# Designing a minibinder for a bacterial N-succinyltransferase

The target is bacterial 2,3,4,5-tetrahydropyridine-2,6-dicarboxylate N-succinyltransferase, an enzyme of lysine biosynthesis. The site consists mainly of strands and loops near the start of the chain shown, with a helix near its end.

Target sequence: MPVVVEDGAFIGSRSIIVEGVRIKKGAVIGANVTLTSSTPIIDVTGKEPVEVKGVVEENSVVIPGTRPKEFPSGIFNTPCALVIGKRKESTDEKTSLNDALRTFGVEV

Starting binder, 93 residues: GADVPSYNVILLNELLDADGRLIEDAVARMNANDSSARQNPDGSLSLTIRGERFELPRGAPEPVDSERGVVLQIRSIDEARRLNDLLDEVFAQ

Folding the sequences together gives this model.
Amino acid sequence: MPVVVEDGAFIGSRSIIVEGVRIKKGAVIGANVTLTSSTPIIDVTGKEPVEVKGVVEENSVVIPGTRPKEFPSGIFNTPCALVIGKRKESTDEKTSLNDALRTFGVEV
Amino acid sequence: GADVPSYNVILLNELLDADGRLIEDAVARMNANDSSARQNPDGSLSLTIRGERFELPRGAPEPVDSERGVVLQIRSIDEARRLNDLLDEVFAQ
Repeated sequence: MPVVVEDGAFIGSRSIIVEGVRIKKGAVIGANVTLTSSTPIIDVTGKEPVEVKGVVEENSVVIPGTRPKEFPSGIFNTPCALVIGKRKESTDEKTSLNDALRTFGVEV
Repeated sequence: GADVPSYNVILLNELLDADGRLIEDAVARMNANDSSARQNPDGSLSLTIRGERFELPRGAPEPVDSERGVVLQIRSIDEARRLNDLLDEVFAQ
């Protein structure tokens, strides 16, 4: 499946998006985010984490992250992507993008 | 296996502007660092970075409608990481 990047989505520099991944409308991907079909995309905005793979939902603000994982020899941090917020809907995409970048401190 | 097309994309905002044209200052910095960049007639980007060659077709995974930057295809995640490492060396200052 090809990579899909929908309208209004922004992808920061040096980011790598692998086949099978969808970036939905208005999503904001920071710099140096690597998304494969197996990369955990973990929404950390709620009381409990919500993990999905292969899709970044509309207006999601995404940064690189790590999460602990248990192995036979102990717990080690592995790479993932974190959804840390949502972009505000606006008639001016540049304004809503700049607001999201400032509000969430996202490097691009 | 090999019959299924597989492609990966990378964003290189230091090299290409929002219209997809090579940035003159970036090319000059590459030339000063034993490197070069050329945009081919088919829209692909040819890079030589300190002796290592990269050929990056325009990434047009369907549909692609990013309003910022030009999406380029890259053969593998390992190649993408190597390219990013080399670009860091050229643009570190």

All structures and outcomes here come from computational predictions assessed at the interface, not from measurements. Each round changes the binder and compares it with the parent, the best design so far.

## The binder's strand and its flanks

Round 1. What happens with G59→D and P63→V? In the parent, loop residue G59 has no steady target contact, and P63 only grazes target V5.

Result: By the model, binding is about as likely as before, so the parent stays. V63 packs against target V5 while D59 makes no lasting contact, and the pair brings no net gain.

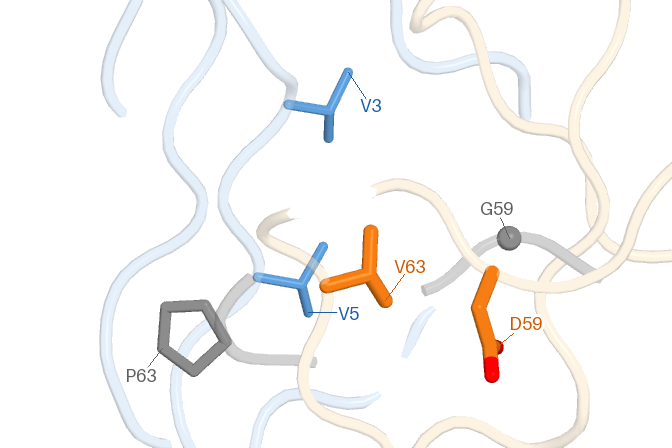
P63→V and G59→D near target V3 and V5, with the old binder laid onto the new pose, old side chains gray, new ones orange and target residues blue. Only one of the repeated predictions is pictured each time, with dashes for its possible hydrogen bonds; the text counts only contacts that most of the models share.

Round 2. How do I77→D and N84→K fare in helix 2? I77 rests on target T34, while N84 packs against target R14 and hydrogen-bonds with it.

Result: The design is less likely to bind, by the model, and is dropped. No reliable pose emerges. A charge replacing a hydrophobic contact could be responsible, as could a lysine beside the target's positive arginine.

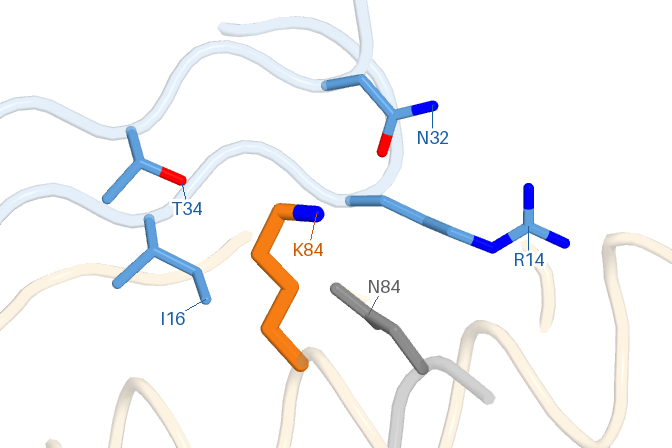
N84→K with target R14, I16, N32 and T34.

Round 3. What does L11→V do? This strand residue packs on target I11 and forms backbone hydrogen bonds with target R14 and S15.

Result: The model finds this design far more likely to bind, and it becomes the parent. V11 keeps those contacts and also packs on target G12 and S13. Valine is shorter and favors strand geometry, which may seat the binder more snugly against this turn.

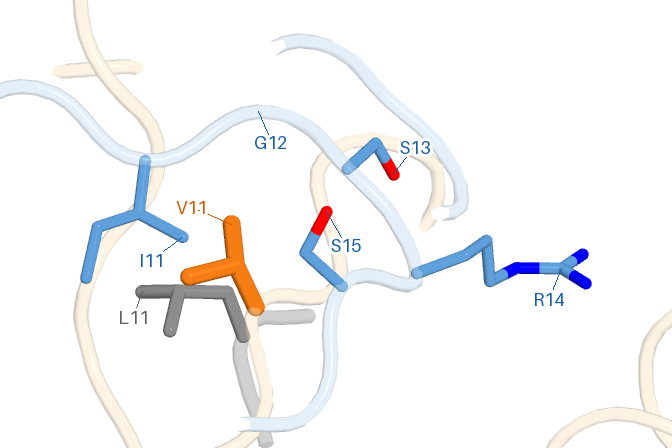
L11→V with target I11, G12, S13, R14 and S15.

## Loop contacts and their neighbors

Round 4. What follows from R68→Q and I77→T? Loop residue R68 lies against target F10, and I77 now packs on target V18.

Result: Binding becomes less likely in the model, and neither change is kept. Q68 only brushes target A9, and T77 hardly reaches target I16 and V18. Both shorter, polar replacements give up packing, so either could explain the decline.

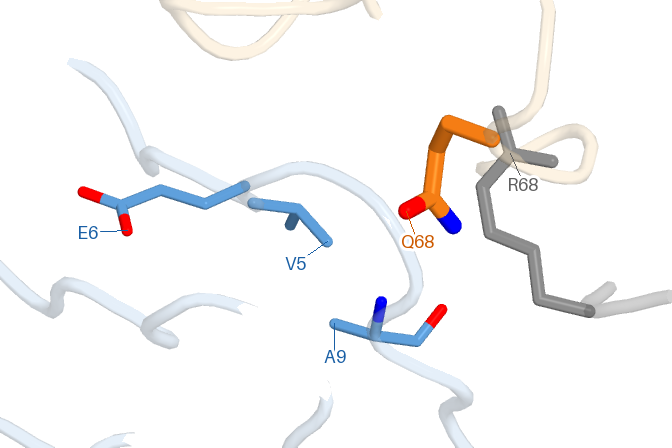
R68→Q with target V5, E6 and A9, the old binder laid onto the new pose.

Round 5. What about G59→R with P63→V? Neither loop position has a steady target contact in this parent.

Result: The parent stays, since the model rates the variant less likely to bind. R59 finds no partner, and V63 just skims target V3. These contacts do not explain the loss.

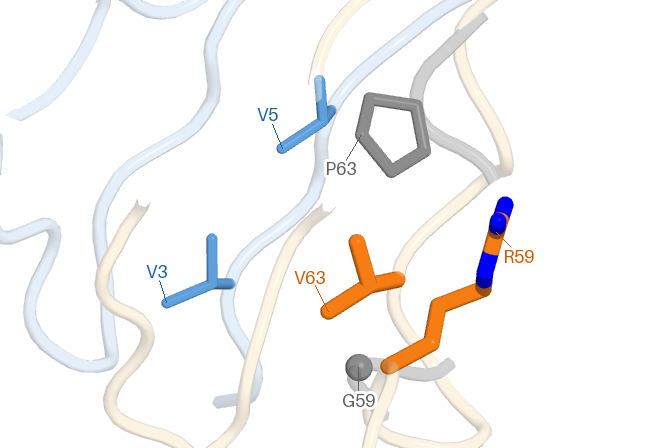
P63→V and G59→R near target V3 and V5, the old binder laid onto the new pose.

Round 6. How does the binder respond to Y7→V, I10→N and E14→Q? Y7 lightly touches target V3 and E19, and strand residue I10 packs on target I16. E14 hydrogen-bonds to target S13 and forms a salt bridge with target R14.

Result: Far less likely to bind, by the model, this variant has no dependable pose and is discarded. Making a hydrophobic strand position polar and removing the salt bridge's negative charge are both plausible causes, but the three changes cannot be separated.

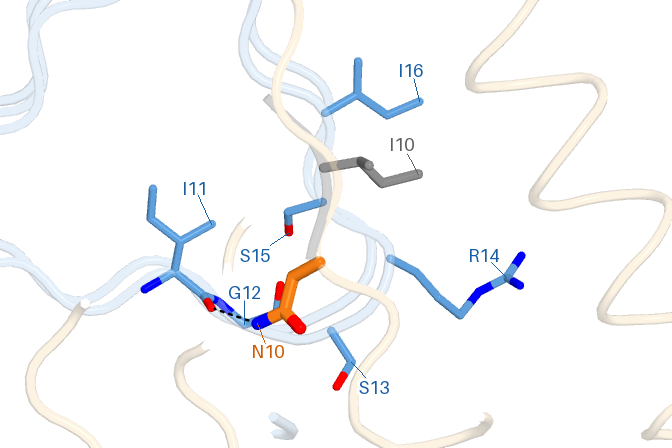
I10→N with target I11 through I16.

Round 7. What comes of V64→T and V71→M? Both lie in loops, where V64 packs on target D7 and V71 makes no steady contact.

Result: The model judges binding more likely, and both changes carry forward. T64 has no lasting contact here, while M71 reaches target V5. Methionine's long, flexible side chain may supply useful hydrophobic packing, though neither change is tested alone.

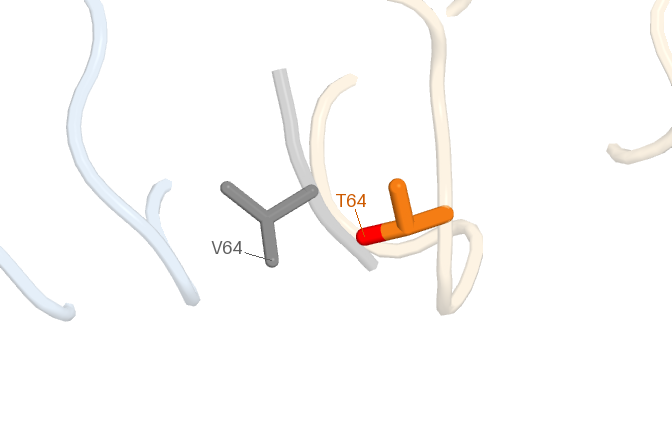
V64→T, the old binder laid onto the new pose, with no target residue near enough to draw.

## Helix 2 and the adjacent surface

Round 8. Does D78→A matter? This helix 2 aspartate has no steady contact with the target.

Result: The change makes binding less likely, by the model, and is set aside. A78 makes no contact either, but binder E67 loses its hydrogen bond to the backbone of target K94. Binder R68 also loses a salt bridge to target D7 and a backbone bond to target I11. The aspartate may support that loop indirectly.

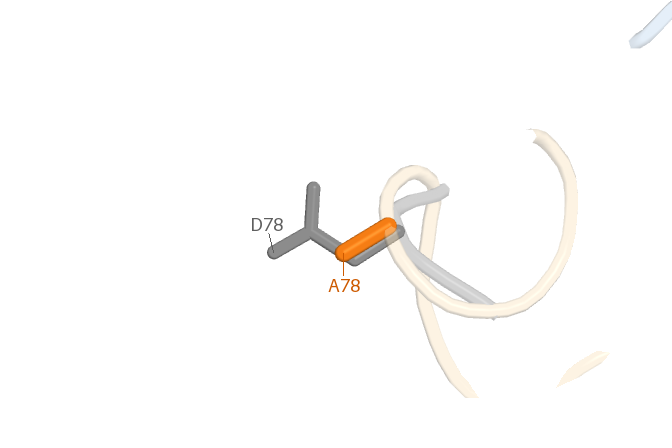
D78→A, with no target residue near enough to draw.

Round 9. What is the effect of D88→L? In helix 2, D88 forms a salt bridge with target R14.

Result: The model rates the design less likely to bind, so D88 stays. Leucine packs on target R14 but cannot pair with its charge, a likely reason for the loss. Elsewhere, binder N8 gains packing on target V18, while binder residues 5–7 lose contacts with the target's first residues.

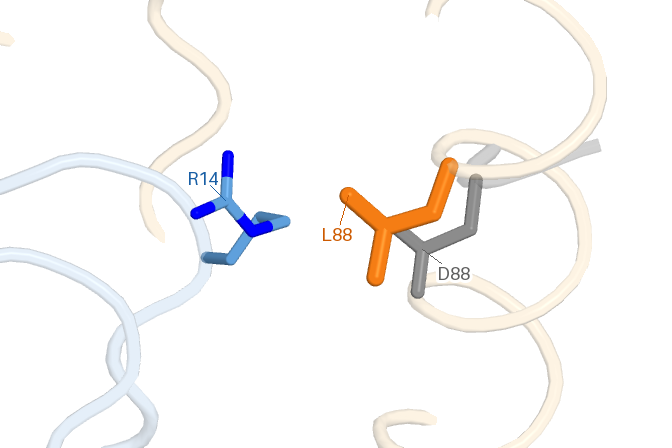
D88→L with target R14.

Round 10. Where do V9→L and I77→L lead? Strand residue V9 packs on target V3 and shares backbone hydrogen bonding with target I17. I77 rests on target V18 and T34.

Result: The modelled chance of binding is essentially unchanged, and the parent remains. L9 keeps the valine's contacts, and L77 trades target T34 for I16. Binder N8 and V11 gain contacts while binder residues 5–7 lose theirs, so gains and losses may cancel.

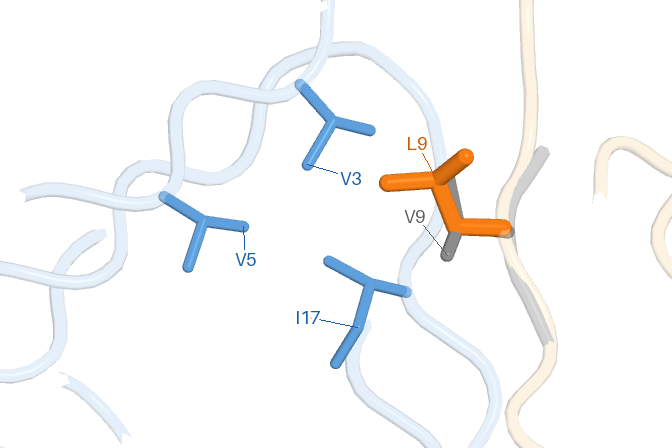
V9→L with target V3, V5 and I17.

Round 11. What do M30→F, A60→R and R81→N do together? M30 in helix 1 and A60 in a loop have no steady target contact. R81 in helix 2 grazes target I16 and T34.

Result: This combination is more likely to bind, by the model, and becomes the parent. F30 and R60 make no lasting contact, and N81 only brushes target I16. The contacts leave the gain unexplained, and no single change can be credited.

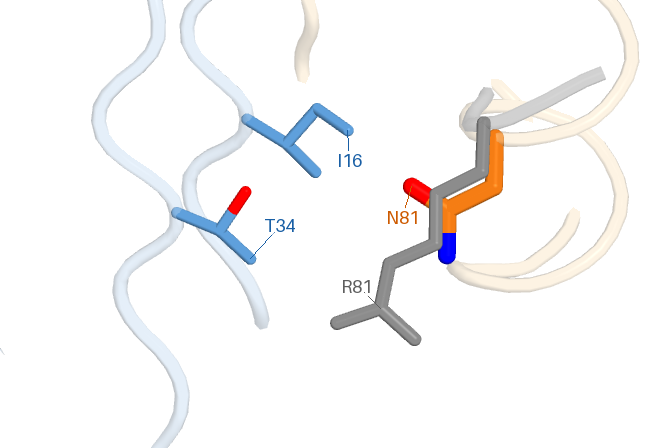
R81→N with target I16 and T34.

Round 12. How does D88→Y fare? D88 still forms its salt bridge with target R14.

Result: Binding is far less likely in the model, and the parent is kept. Y88 has no steady contact, and binder L87 loses its packing on target R14. Together with round 9, this suggests that the position needs a negative charge more than bulk.

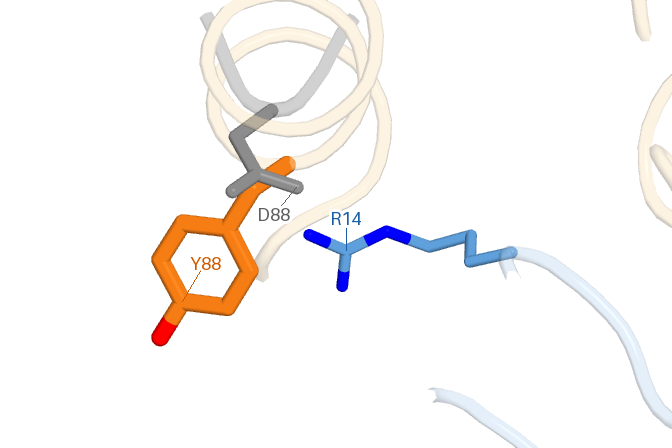
D88→Y with target R14.

## Around the paired strands

Round 13. What happens with E14→F and M71→Y? E14 hydrogen-bonds to target S13 and pairs with the charge of target R14, while M71 packs on target V5.

Result: The model makes this variant far less likely to bind, and it is dropped. F14 has a backbone bond to target S13 and packs on target R14, but the salt bridge is gone. Y71 contacts target I11 instead of V5, and the binder's N-terminal contacts rearrange. The lost charge pair is a plausible cause, as in round 6, though neither round isolates it.

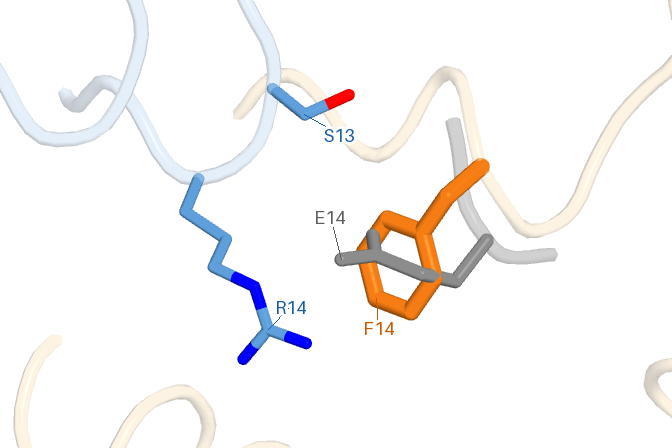
E14→F with target S13 and R14.

Round 14. What follows from D25→E and I77→L? D25 in helix 1 has no steady target contact, and I77 packs on target V18 and T34.

Result: By the model, the design is more likely to bind, and it takes over as parent. E25 makes no contact, while L77 packs on target I16 and V18. The pose shifts, and earlier contacts of binder residues 5–7 give way to new ones: binder D3 pairs with the backbone of target V5, and binder V4 packs on target P2 and V4. This new fit may explain the gain. Leucine alone cannot be credited, since it also appears in the neutral round 10.

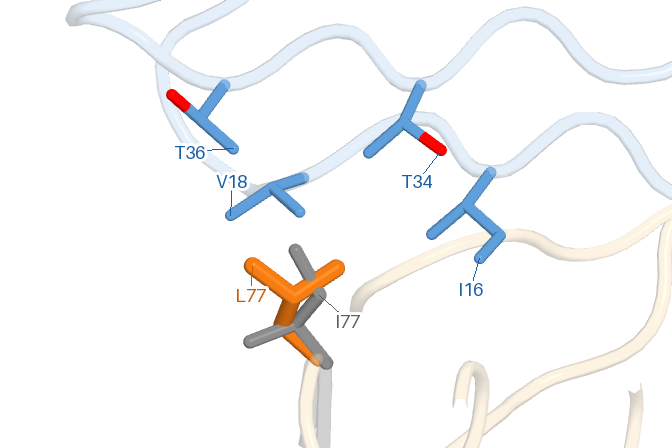
I77→L with target I16, V18, T34 and T36.

Round 15. How do V9→S and T64→V fare? V9 packs on target V3 and bonds to the backbone of target I17. T64 now packs on target G8 and hydrogen-bonds to target E93.

Result: The pair leaves the design far less likely to bind, by the model, and is not kept. S9 retains the backbone bond but loses the packing, and V64, lacking a hydroxyl, only grazes target V5. Binder R68 gains a backbone bond to target I11, but binder D3 and V4 lose their contacts. Lost hydrophobic packing and the missing hydrogen bond could both contribute.

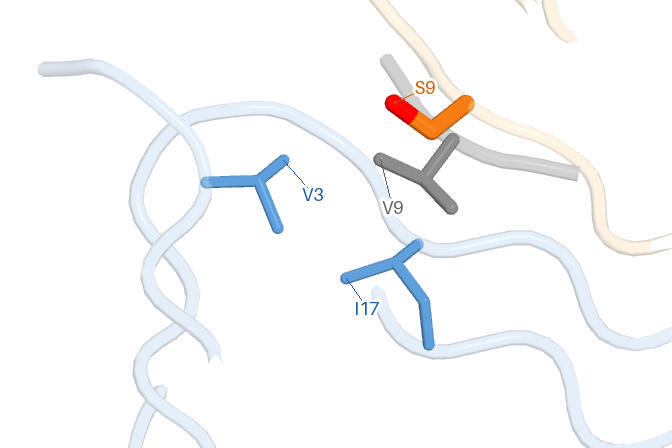
V9→S with target V3 and I17.

Round 16. What does L12→Y do? Just past the binder's strand, L12 lightly touches target S13 and R14.

Result: The model finds binding far less likely, so the parent stands. Y12 packs on target R14, but the pose shifts and binder D3, V4 and P5 lose contacts with the target's N-terminal stretch. The larger ring may push the binder out of position.

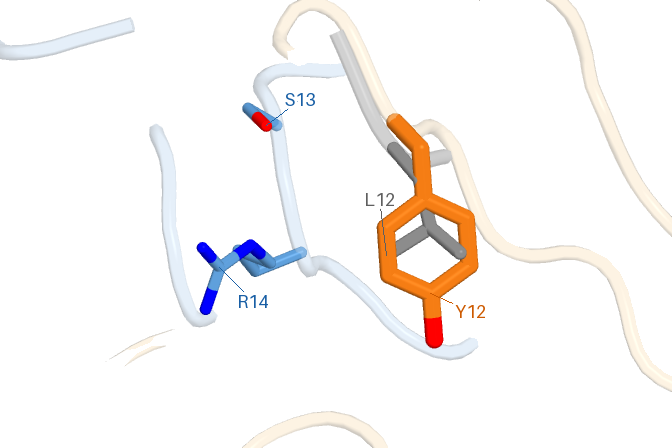
L12→Y with target S13 and R14.

## The complete interface

The best design comes from round 14 and carries L11→V, D25→E, M30→F, A60→R, V64→T, V71→M, I77→L and R81→N. By the model, it is far more likely to bind than the starting binder, and its interface is predicted with confidence.

Final sequence: GADVPSYNVIVLNELLDADGRLIEEAVARFNANDSSARQNPDGSLSLTIRGERFELPRGRPEPTDSERGVMLQIRSLDEANRLNDLLDEVFAQ

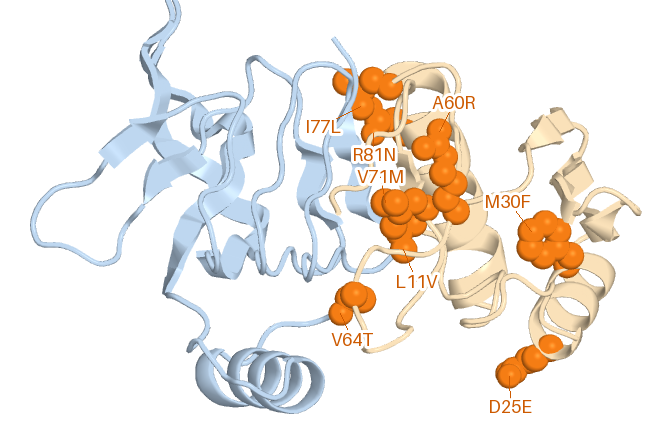
The final complex, with the target pale blue, the binder pale orange and side chains that differ from the start as orange spheres.

## What this target wants from a binder

The predictions favor a hydrophobic strand at binder positions 9–11, paired through its backbone with target R14, S15 and I17. Valine at 11 is the clearest single gain. Evidence from combined changes also favors valine or leucine at 9, isoleucine at 10, and leucine or isoleucine at 77 beside target I16 and V18.

Around target R14, the predictions favor acidic residues at binder positions 14 and 88, with firmer evidence for D88, and binder N84 and L87 add contacts. In the best model, binder M71 packs on target V5, binder T64 hydrogen-bonds to target E93, and the binder's N-terminal loop runs along the target's first residues.

The predictions argue against polar replacements at binder positions 9, 10 and 77, neutral ones at 14 and 88, and tyrosine at 12. They also favor keeping binder D78, even though it makes no steady contact with the target.